# Side-chain chemistry of a nanobody at an acidic site on a PC4-like domain

A surface crowded with carboxylates is a difficult partner, because each acidic group that a binder covers gives up water and needs a salt bridge or hydrogen bond in return. The site studied here, on a bacterial transcriptional coactivator p15 (PC4) C-terminal domain-containing protein, posed this problem across an acidic loop and a glutamate- and aspartate-rich helical surface.

Target sequence: MPFEPEKDKLLKEWKCEETGLIVSINQYANGQPKVQIGPRILKKQDGTDRAPAKAGRLSMEDMSWLYDIIDEIRDELAARVRPE

Starting nanobody (VHH): QVQLVESGGGLVQAGGTLKLSCAASGSISNIRRMAWYRQAPGKQRELVASIFRSGVIYYADSVKGRFTISKDNAENTLYLRMNSLKPEDTAVYYCKATARVGRSTEDYWGQGTQVTVSS

Predicted complex (target, then binder):
């Protein structure tokens, strides 16, 4: 089955203002929620978003930010997963 | 709850130096990140500098080499030393703390301190 974007639900999102890295919890159709790392969205000089890029390699700033929020990400995912 | 109080703003001539302080109080043990933001009239609030829990520091390109962020953990006070100030640095400067509260992360903001750089 091809991917159907309208079936993909964003449940929660975190954004690193310093690097543009986004981490989110998504659920596709009736599947289990999963963590998505990426995209990376930086700002233009006028304050509007640049085109999304892949997360790519993580910098020290990315890793420090993830360290600061990783326990929240884990807890939010755990609260949403369902018993099989 | 985290309370933040900024101080140290004022009027200074271009090329001058100011040091801003942000005293944090309340439930401060769960602070994960602290940062300085600024907002000039008619512009969006912008990130100036931040300190992560790891000790890694970020600076906006517009202030690199001129501003220094630091934190005194014993006094729970965030600092911003601003050297070589330009009229473009004129703004209200805000302190932000990001803290874990229960299962979520919450942002707390100070009320701001005015910095005015005359030419």
């Amino acid at each position: 089955m091809p991917f159907e974007p309208e079936k993909d639900k964003l449940l929660k999102e975190w954004k690193c203002e310093e690097t543009g890295l986004i981490v989110s919890i998504n659920q596709y159709a009736n599947g289990q929620p999963k963590v998505q790392i990426g995209p990376r969205i930086l700002k233009k000089q006028d304050g509007t978003d640049r085109a999304p890029a892949k997360a790519g390699r993580l910098s020290m700033e990315d890793m420090s930010w993830l360290y600061d929020i990783i326990d929240e990400i884990r807890d939010e995912l755990a609260a949403r997963v369902r018993p099989e | 709850q985290v309370q933040l109080v900024e101080s140290g703003g004022g009027l200074v001539q271009a090329g001058g130096t100011l040091k801003l302080s942000c005293a944090a109080s309340g439930s401060i043990s769960n602070i994960r990140r602290m940062a300085w933001y600024r907002q000039a009239p008619g512009k969006q609030r912008e990130l100036v500098a931040s300190i992560f829990r790891s000790g890694v520091i970020y600076y906006a390109d517009s202030v690199k080499g001129r501003f220094t962020i630091s934190k005194d953990n014993a006094e729970n006070t965030l600092y911003l030393r601003m050297n070589s100030l330009k009229p473009e640095d004129t703004a209200v400067y805000y302190c932000k703390a990001t803290a874990r509260v229960g299962r979520s992360t919450e942002d707390y903001w100070g009320q701001g301190t005015q910095v005015t750089v005359s030419s």

Residues are numbered sequentially along each chain, not by an antibody scheme. All structures and effects on binding reported here were computed, and none was measured.

In the starting model, the binder's framework and CDR2 met the target's loop at Glu17 and Glu18. CDR2 also covered the helical surface from Met60 to Asp68, and CDR3 reached from Asp71 to Glu76. Each trial was made from, and compared with, the best design so far, called the incumbent.

## 1. R32N and S54N

The substitutions R32N in CDR1 and S54N in CDR2 together ranked higher than the starting design, and both were kept. The binder's Arg32 had formed a salt bridge with target Asp71 and a hydrogen bond to the backbone of Asp68, whereas Asn32 merely rested against Asp68. Asn54 preserved the serine's hydrogen bond to target Ser64. Elsewhere, the binder's Arg53 lost its salt bridge to Asp68. These mostly subtractive changes did not explain the gain.

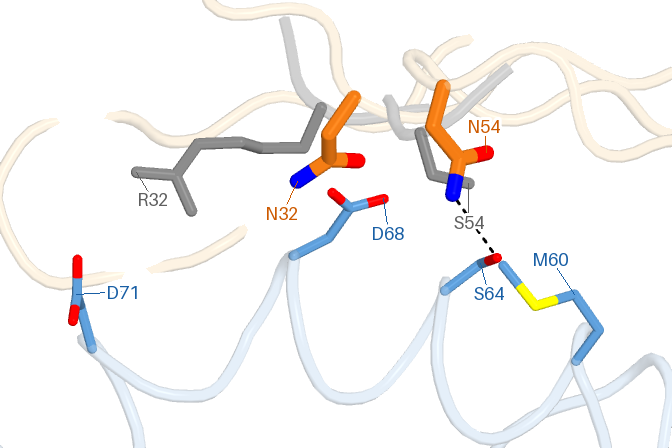
R32N and S54N with target Met60, Ser64, Asp68 and Asp71; close-ups show old side chains in gray, new ones in orange and target residues in blue. Only one of the repeated predictions is pictured each time, with dashes for its possible hydrogen bonds; the text follows the consensus of the predictions, so the two can differ.

## 2. K96S and S104F

With K96S and S104F in CDR3, the variant ranked far lower and was discarded. No reliable binding geometry was predicted. In the incumbent, Lys96 paired with target Glu17, and Ser104 only grazed Glu72. Losing the charge or placing a bulky ring beside a carboxylate could each have been responsible.

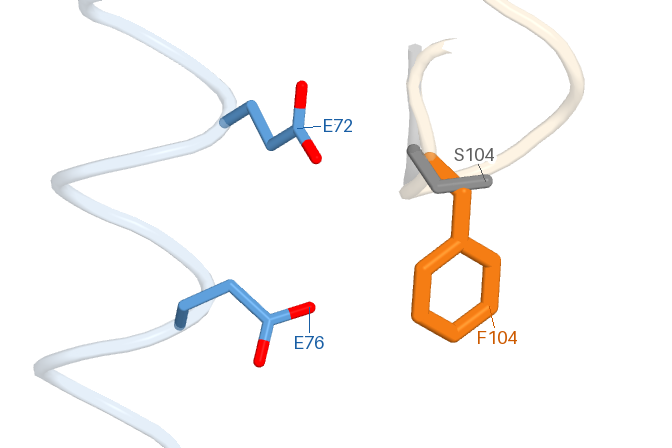
S104F with target Glu72 and Glu76, the variant laid onto the earlier design's pose.

## 3. R53G and I57P

Two CDR2 substitutions, R53G and I57P, ranked higher and produced a new incumbent. Arg53 had no longer held any persistent contact, whereas Gly53 hydrogen-bonded through its backbone to target Asp68. Pro57, like the isoleucine, only brushed target Glu61. The binder's Asn32 and Tyr58 gained hydrogen bonds to the backbones of Asp68 and Glu18, respectively. Removing an idle side chain may have let the loop settle closer, although proline's share could not be separated. The Lys96 salt bridge to target Glu17 disappeared, so it was evidently dispensable here.

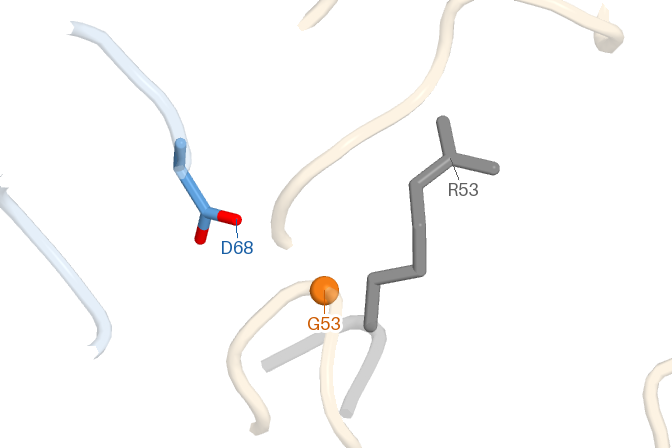
R53G with target Asp68.

## 4. G53F and Y58F

The pair G53F and Y58F ranked far below the incumbent and was dropped. The complex could not be modelled with confidence. A ring at binder position 53 may have crowded the backbone's approach to target Asp68, while Phe58 lacked the hydroxyl with which tyrosine could bond to the backbone of target Glu18.

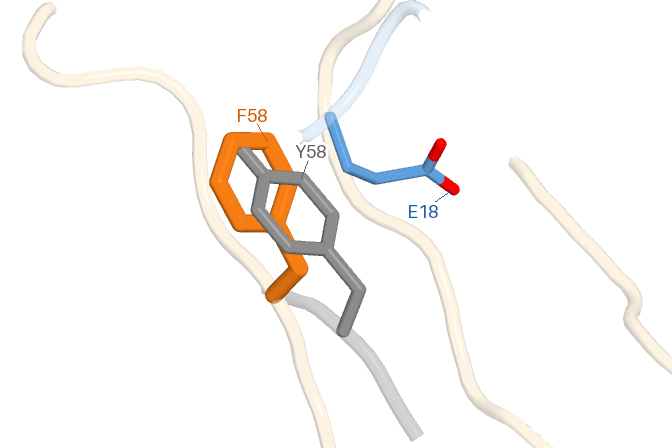
Y58F with target Glu18.

## 5. Y58W

On its own, Y58W ranked higher and was carried forward. Like the tyrosine, the binder's Trp58 lay against target Glu18 and hydrogen-bonded to its backbone. The contacts were thus unchanged in kind, but an indole plausibly covered the glutamate more fully while still offering a hydrogen-bond donor.

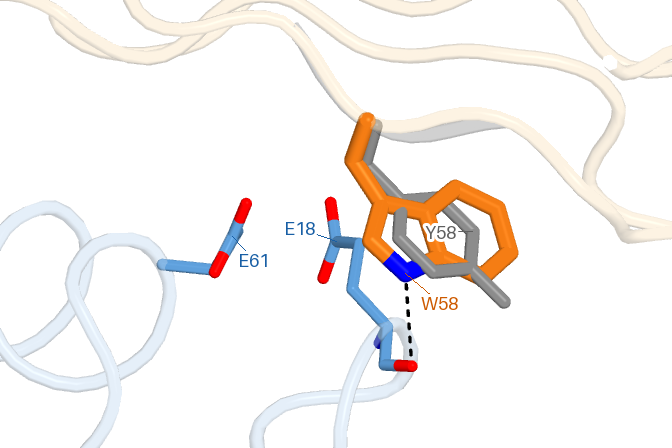
Y58W with target Glu18 and Glu61.

## 6. S50K and R103N

Combining S50K in CDR2 with R103N in CDR3 gave a design that ranked far lower, leaving the incumbent in place. Its placement on the target was uncertain. The binder's Ser50 had fitted against target Glu18 and hydrogen-bonded to it, in a space perhaps too tight for lysine despite the favorable charge. Asn103 could not reproduce the arginine's salt bridge to target Glu76, though it removed a positive charge near target Arg80.

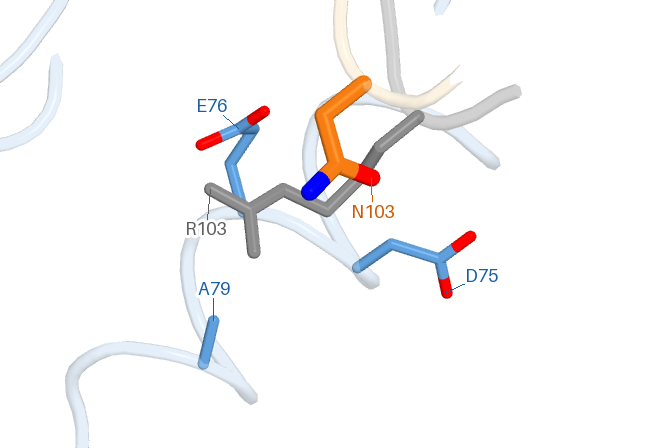
R103N with target Asp75, Glu76 and Ala79.

## 7. N32D and F52Y

The variant carrying N32D and F52Y ranked far lower and was set aside. No dependable model of the complex emerged. Asp32 would have put a negative charge against target Asp68, where asparagine had made a hydrogen bond. Tyr52 added a hydroxyl to a CDR2 ring that nestled among target Glu18, Glu61, Ser64 and Trp65. Either change might have disturbed the fit.

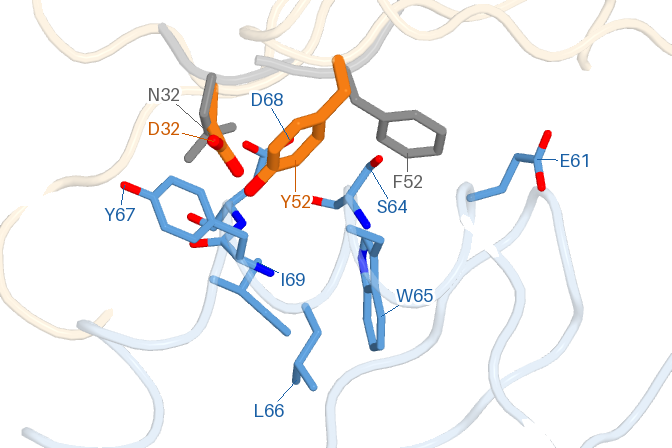
F52Y and N32D with target Glu61 and Ser64 through Ile69, the variant laid onto the earlier design's pose.

## 8. F52P and R100P

Introducing F52P and R100P left the design ranked far beneath the incumbent, and neither was retained. The prediction settled on no trustworthy arrangement. The binder lost both the Phe52 ring and the CDR3 arginine that lay along target Glu72 and paired with Asp75. Proline might also have distorted either loop.

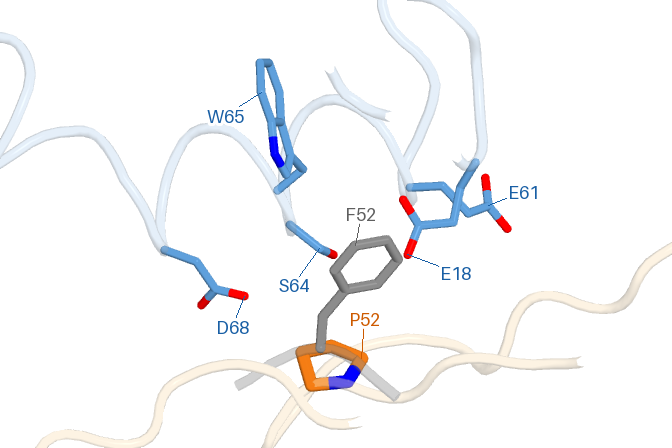
F52P with target Glu18, Glu61, Ser64, Trp65 and Asp68, the variant laid onto the earlier design's pose.

## 9. F52L

The single substitution F52L ranked far lower and was rejected. Leucine still touched target Glu18 and Glu61 but no longer lay against Ser64 or Trp65. The binder's Asn32 and Gly53 lost their hydrogen bonds to Asp68, and Asn54 lost its bond to Ser64. New salt bridges from Arg100 and Arg103 to target Asp71 did not compensate. The broad, flat ring therefore appeared to seat the neighboring polar contacts in a way that a smaller hydrophobic group could not.

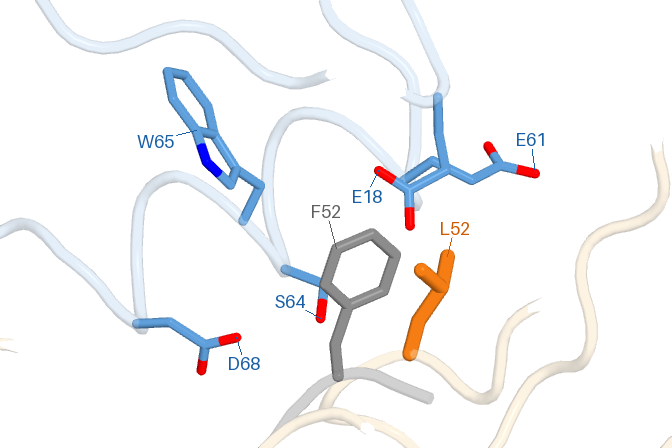
F52L with target Glu18, Glu61, Ser64, Trp65 and Asp68.

## 10. N32R

Restoring arginine through N32R ranked about level with the incumbent, which kept Asn32. Arg32 maintained the hydrogen bond to the backbone of target Asp68 and formed a salt bridge with Asp71, as did the binder's Arg100. However, its neighbor Arg33 lost a salt bridge to target Glu18, so gains and losses may have cancelled.

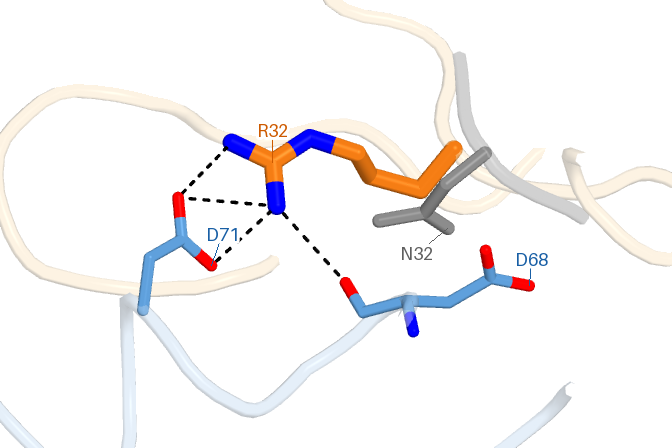
N32R with target Asp68 and Asp71.

## 11. F52S and S104N

Together, F52S and S104N ranked far lower and were not adopted. The binder could not be positioned reliably. Ser104 had made only marginal contact with target Glu72, so losing the ring against target Trp65 seemed the likelier cause, consistent with F52L.

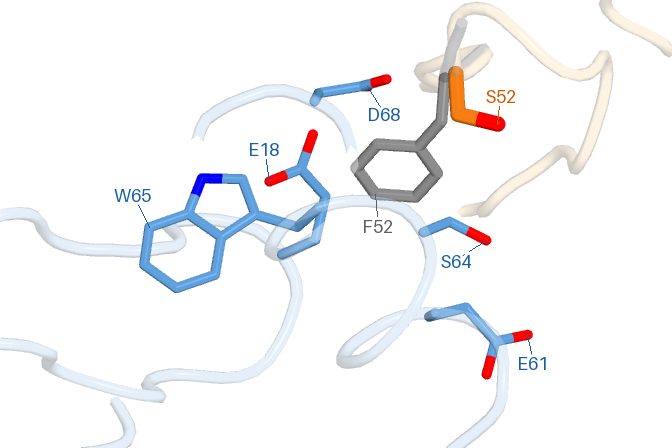
F52S with target Glu18, Glu61, Ser64, Trp65 and Asp68, the variant laid onto the earlier design's pose.

## 12. S50G and T105V

The incumbent also stood against S50G with T105V, which ranked far lower. Gly50 gave up the serine's hold on target Glu18, and the binder's Arg33 lost its salt bridge to the same residue. In CDR3, Thr105 had hydrogen-bonded to target Glu72 through both side chain and backbone, whereas the similarly sized Val105 only skimmed Asp68 and Glu72. Each substitution removed a hydroxyl that served a carboxylate, and their costs could not be separated.

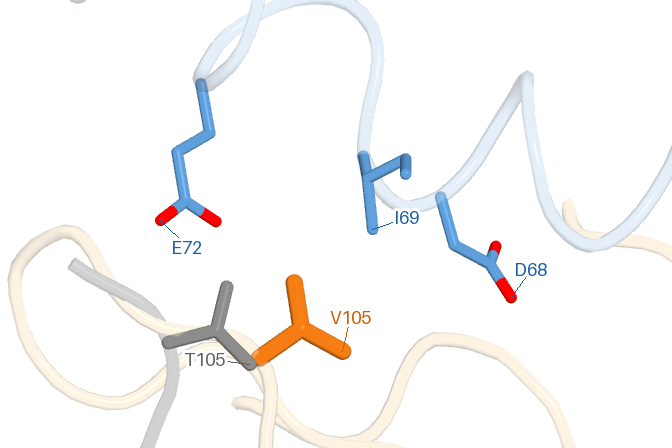
T105V with target Asp68, Ile69 and Glu72.

## 13. F52L and G53T

A design with F52L and G53T ranked far lower and went no further. The binder shifted, leaving Leu52 against target Glu61 alone and Thr53 without the glycine's backbone bond to Asp68. Its Arg33 now met target Trp65 and Asp68, but Asn32 and Asn54 lost their hydrogen bonds and Val56 left target Met60. Since F52L was already very costly alone, threonine's contribution remained unclear.

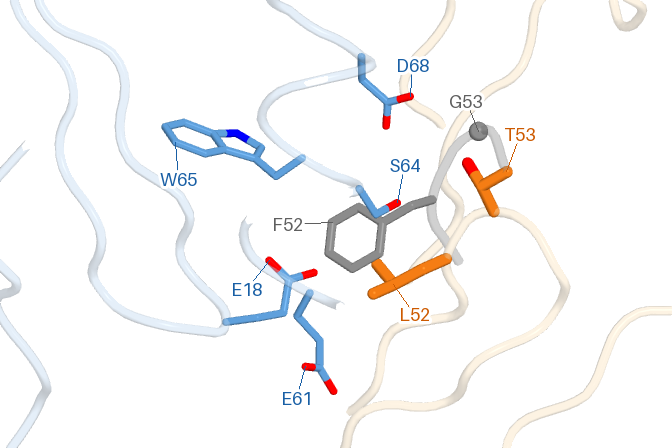
F52L and G53T with target Glu18, Glu61, Ser64, Trp65 and Asp68.

## 14. F52S and R100K

Pairing F52S with R100K again ranked far lower, and the incumbent remained. The modelled complex was unreliable. Lys100 conserved the charge that had paired with target Asp75, whereas Ser52 could not replace the ring's contact surface and was probably the greater liability.

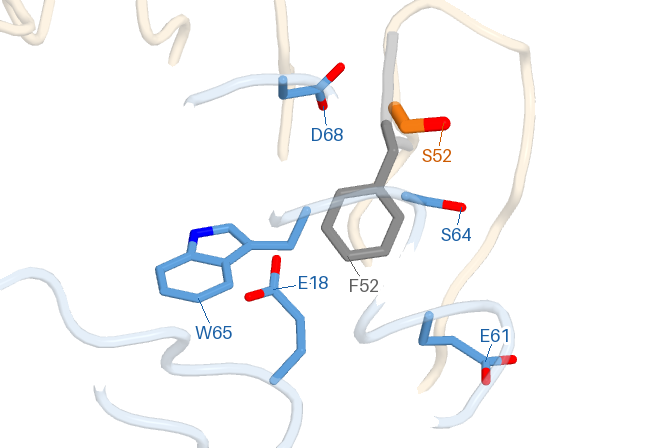
F52S with target Glu18, Glu61, Ser64, Trp65 and Asp68, the variant laid onto the earlier design's pose.

## 15. P57A

P57A left the ranking essentially unchanged, and proline was retained. Both residues made only glancing contact with target Glu61, while the binder's Arg100 gained a contact with Asp71. Proline's rigidity thus seemed unimportant, which indirectly pointed to Gly53 in the third trial.

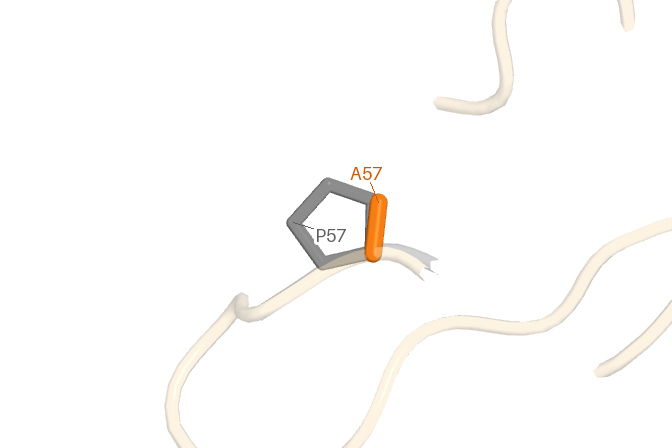
P57A, with no target residue close enough to be drawn.

## 16. N32R and F52Y

N32R combined with F52Y ranked lower and did not displace the incumbent. The binder's Arg32 and Arg100 again paired with target Asp71, and Tyr52 touched the same residues as phenylalanine. Because N32R alone had been neutral, the hydroxyl was the probable cause, perhaps through the cost of burying it. The much larger fall in the seventh trial suggested that Asp32 carried an additional penalty.

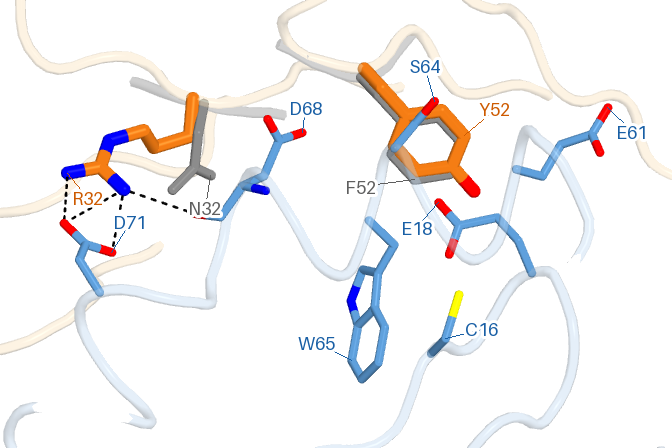
F52Y and N32R with target Cys16, Glu18, Glu61, Ser64, Trp65, Asp68 and Asp71.

## The final design and the preferences of the site

The best design overall came from the fifth trial and carried R32N, R53G, S54N, I57P and Y58W. It ranked far higher than the starting nanobody, and its interface was predicted with confidence.

Final sequence: QVQLVESGGGLVQAGGTLKLSCAASGSISNINRMAWYRQAPGKQRELVASIFGNGVPWYADSVKGRFTISKDNAENTLYLRMNSLKPEDTAVYYCKATARVGRSTEDYWGQGTQVTVSS

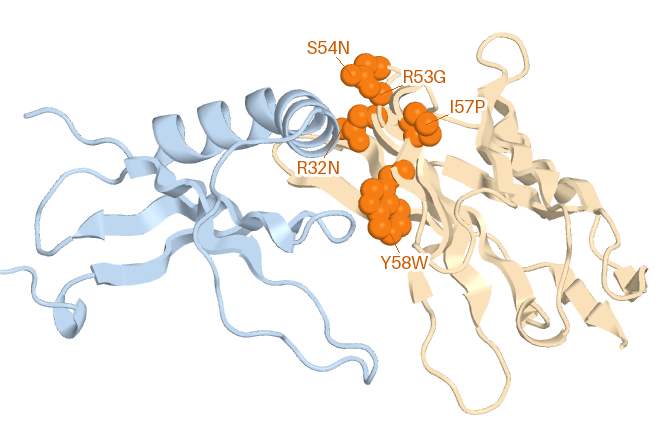
The final complex, with the target in pale blue, the binder in pale orange and side chains that differ from the start as orange spheres.

Above all, the predictions favored phenylalanine at binder position 52, between target Glu18, Glu61, Ser64 and Trp65. Around it, they favored Trp58 as an aromatic donor against Glu18 and, less directly, Gly53 for a close backbone approach to Asp68. Position 32 accepted asparagine or arginine, and position 57 proline or alanine.

The best model also met target Glu18 and Glu72 with the hydroxyls of Ser50 and Thr105, and Ser64 with Asn54. Arg33, Arg100 and Arg103 paired with target Glu18, Asp75 and Glu76, while Tyr37 and Leu47 covered Glu17 and Val56 touched Met60. None of these binder residues was tested in isolation.

The predictions argued against smaller or more polar residues at position 52 and, on evidence from paired substitutions, against acid at 32, bulk at 53 and loss of the hydroxyls at 50 and 105. Despite the site's acidity, extra salt bridges did not by themselves improve predicted binding, which appeared to depend more on close fit and well-placed hydrogen bonds.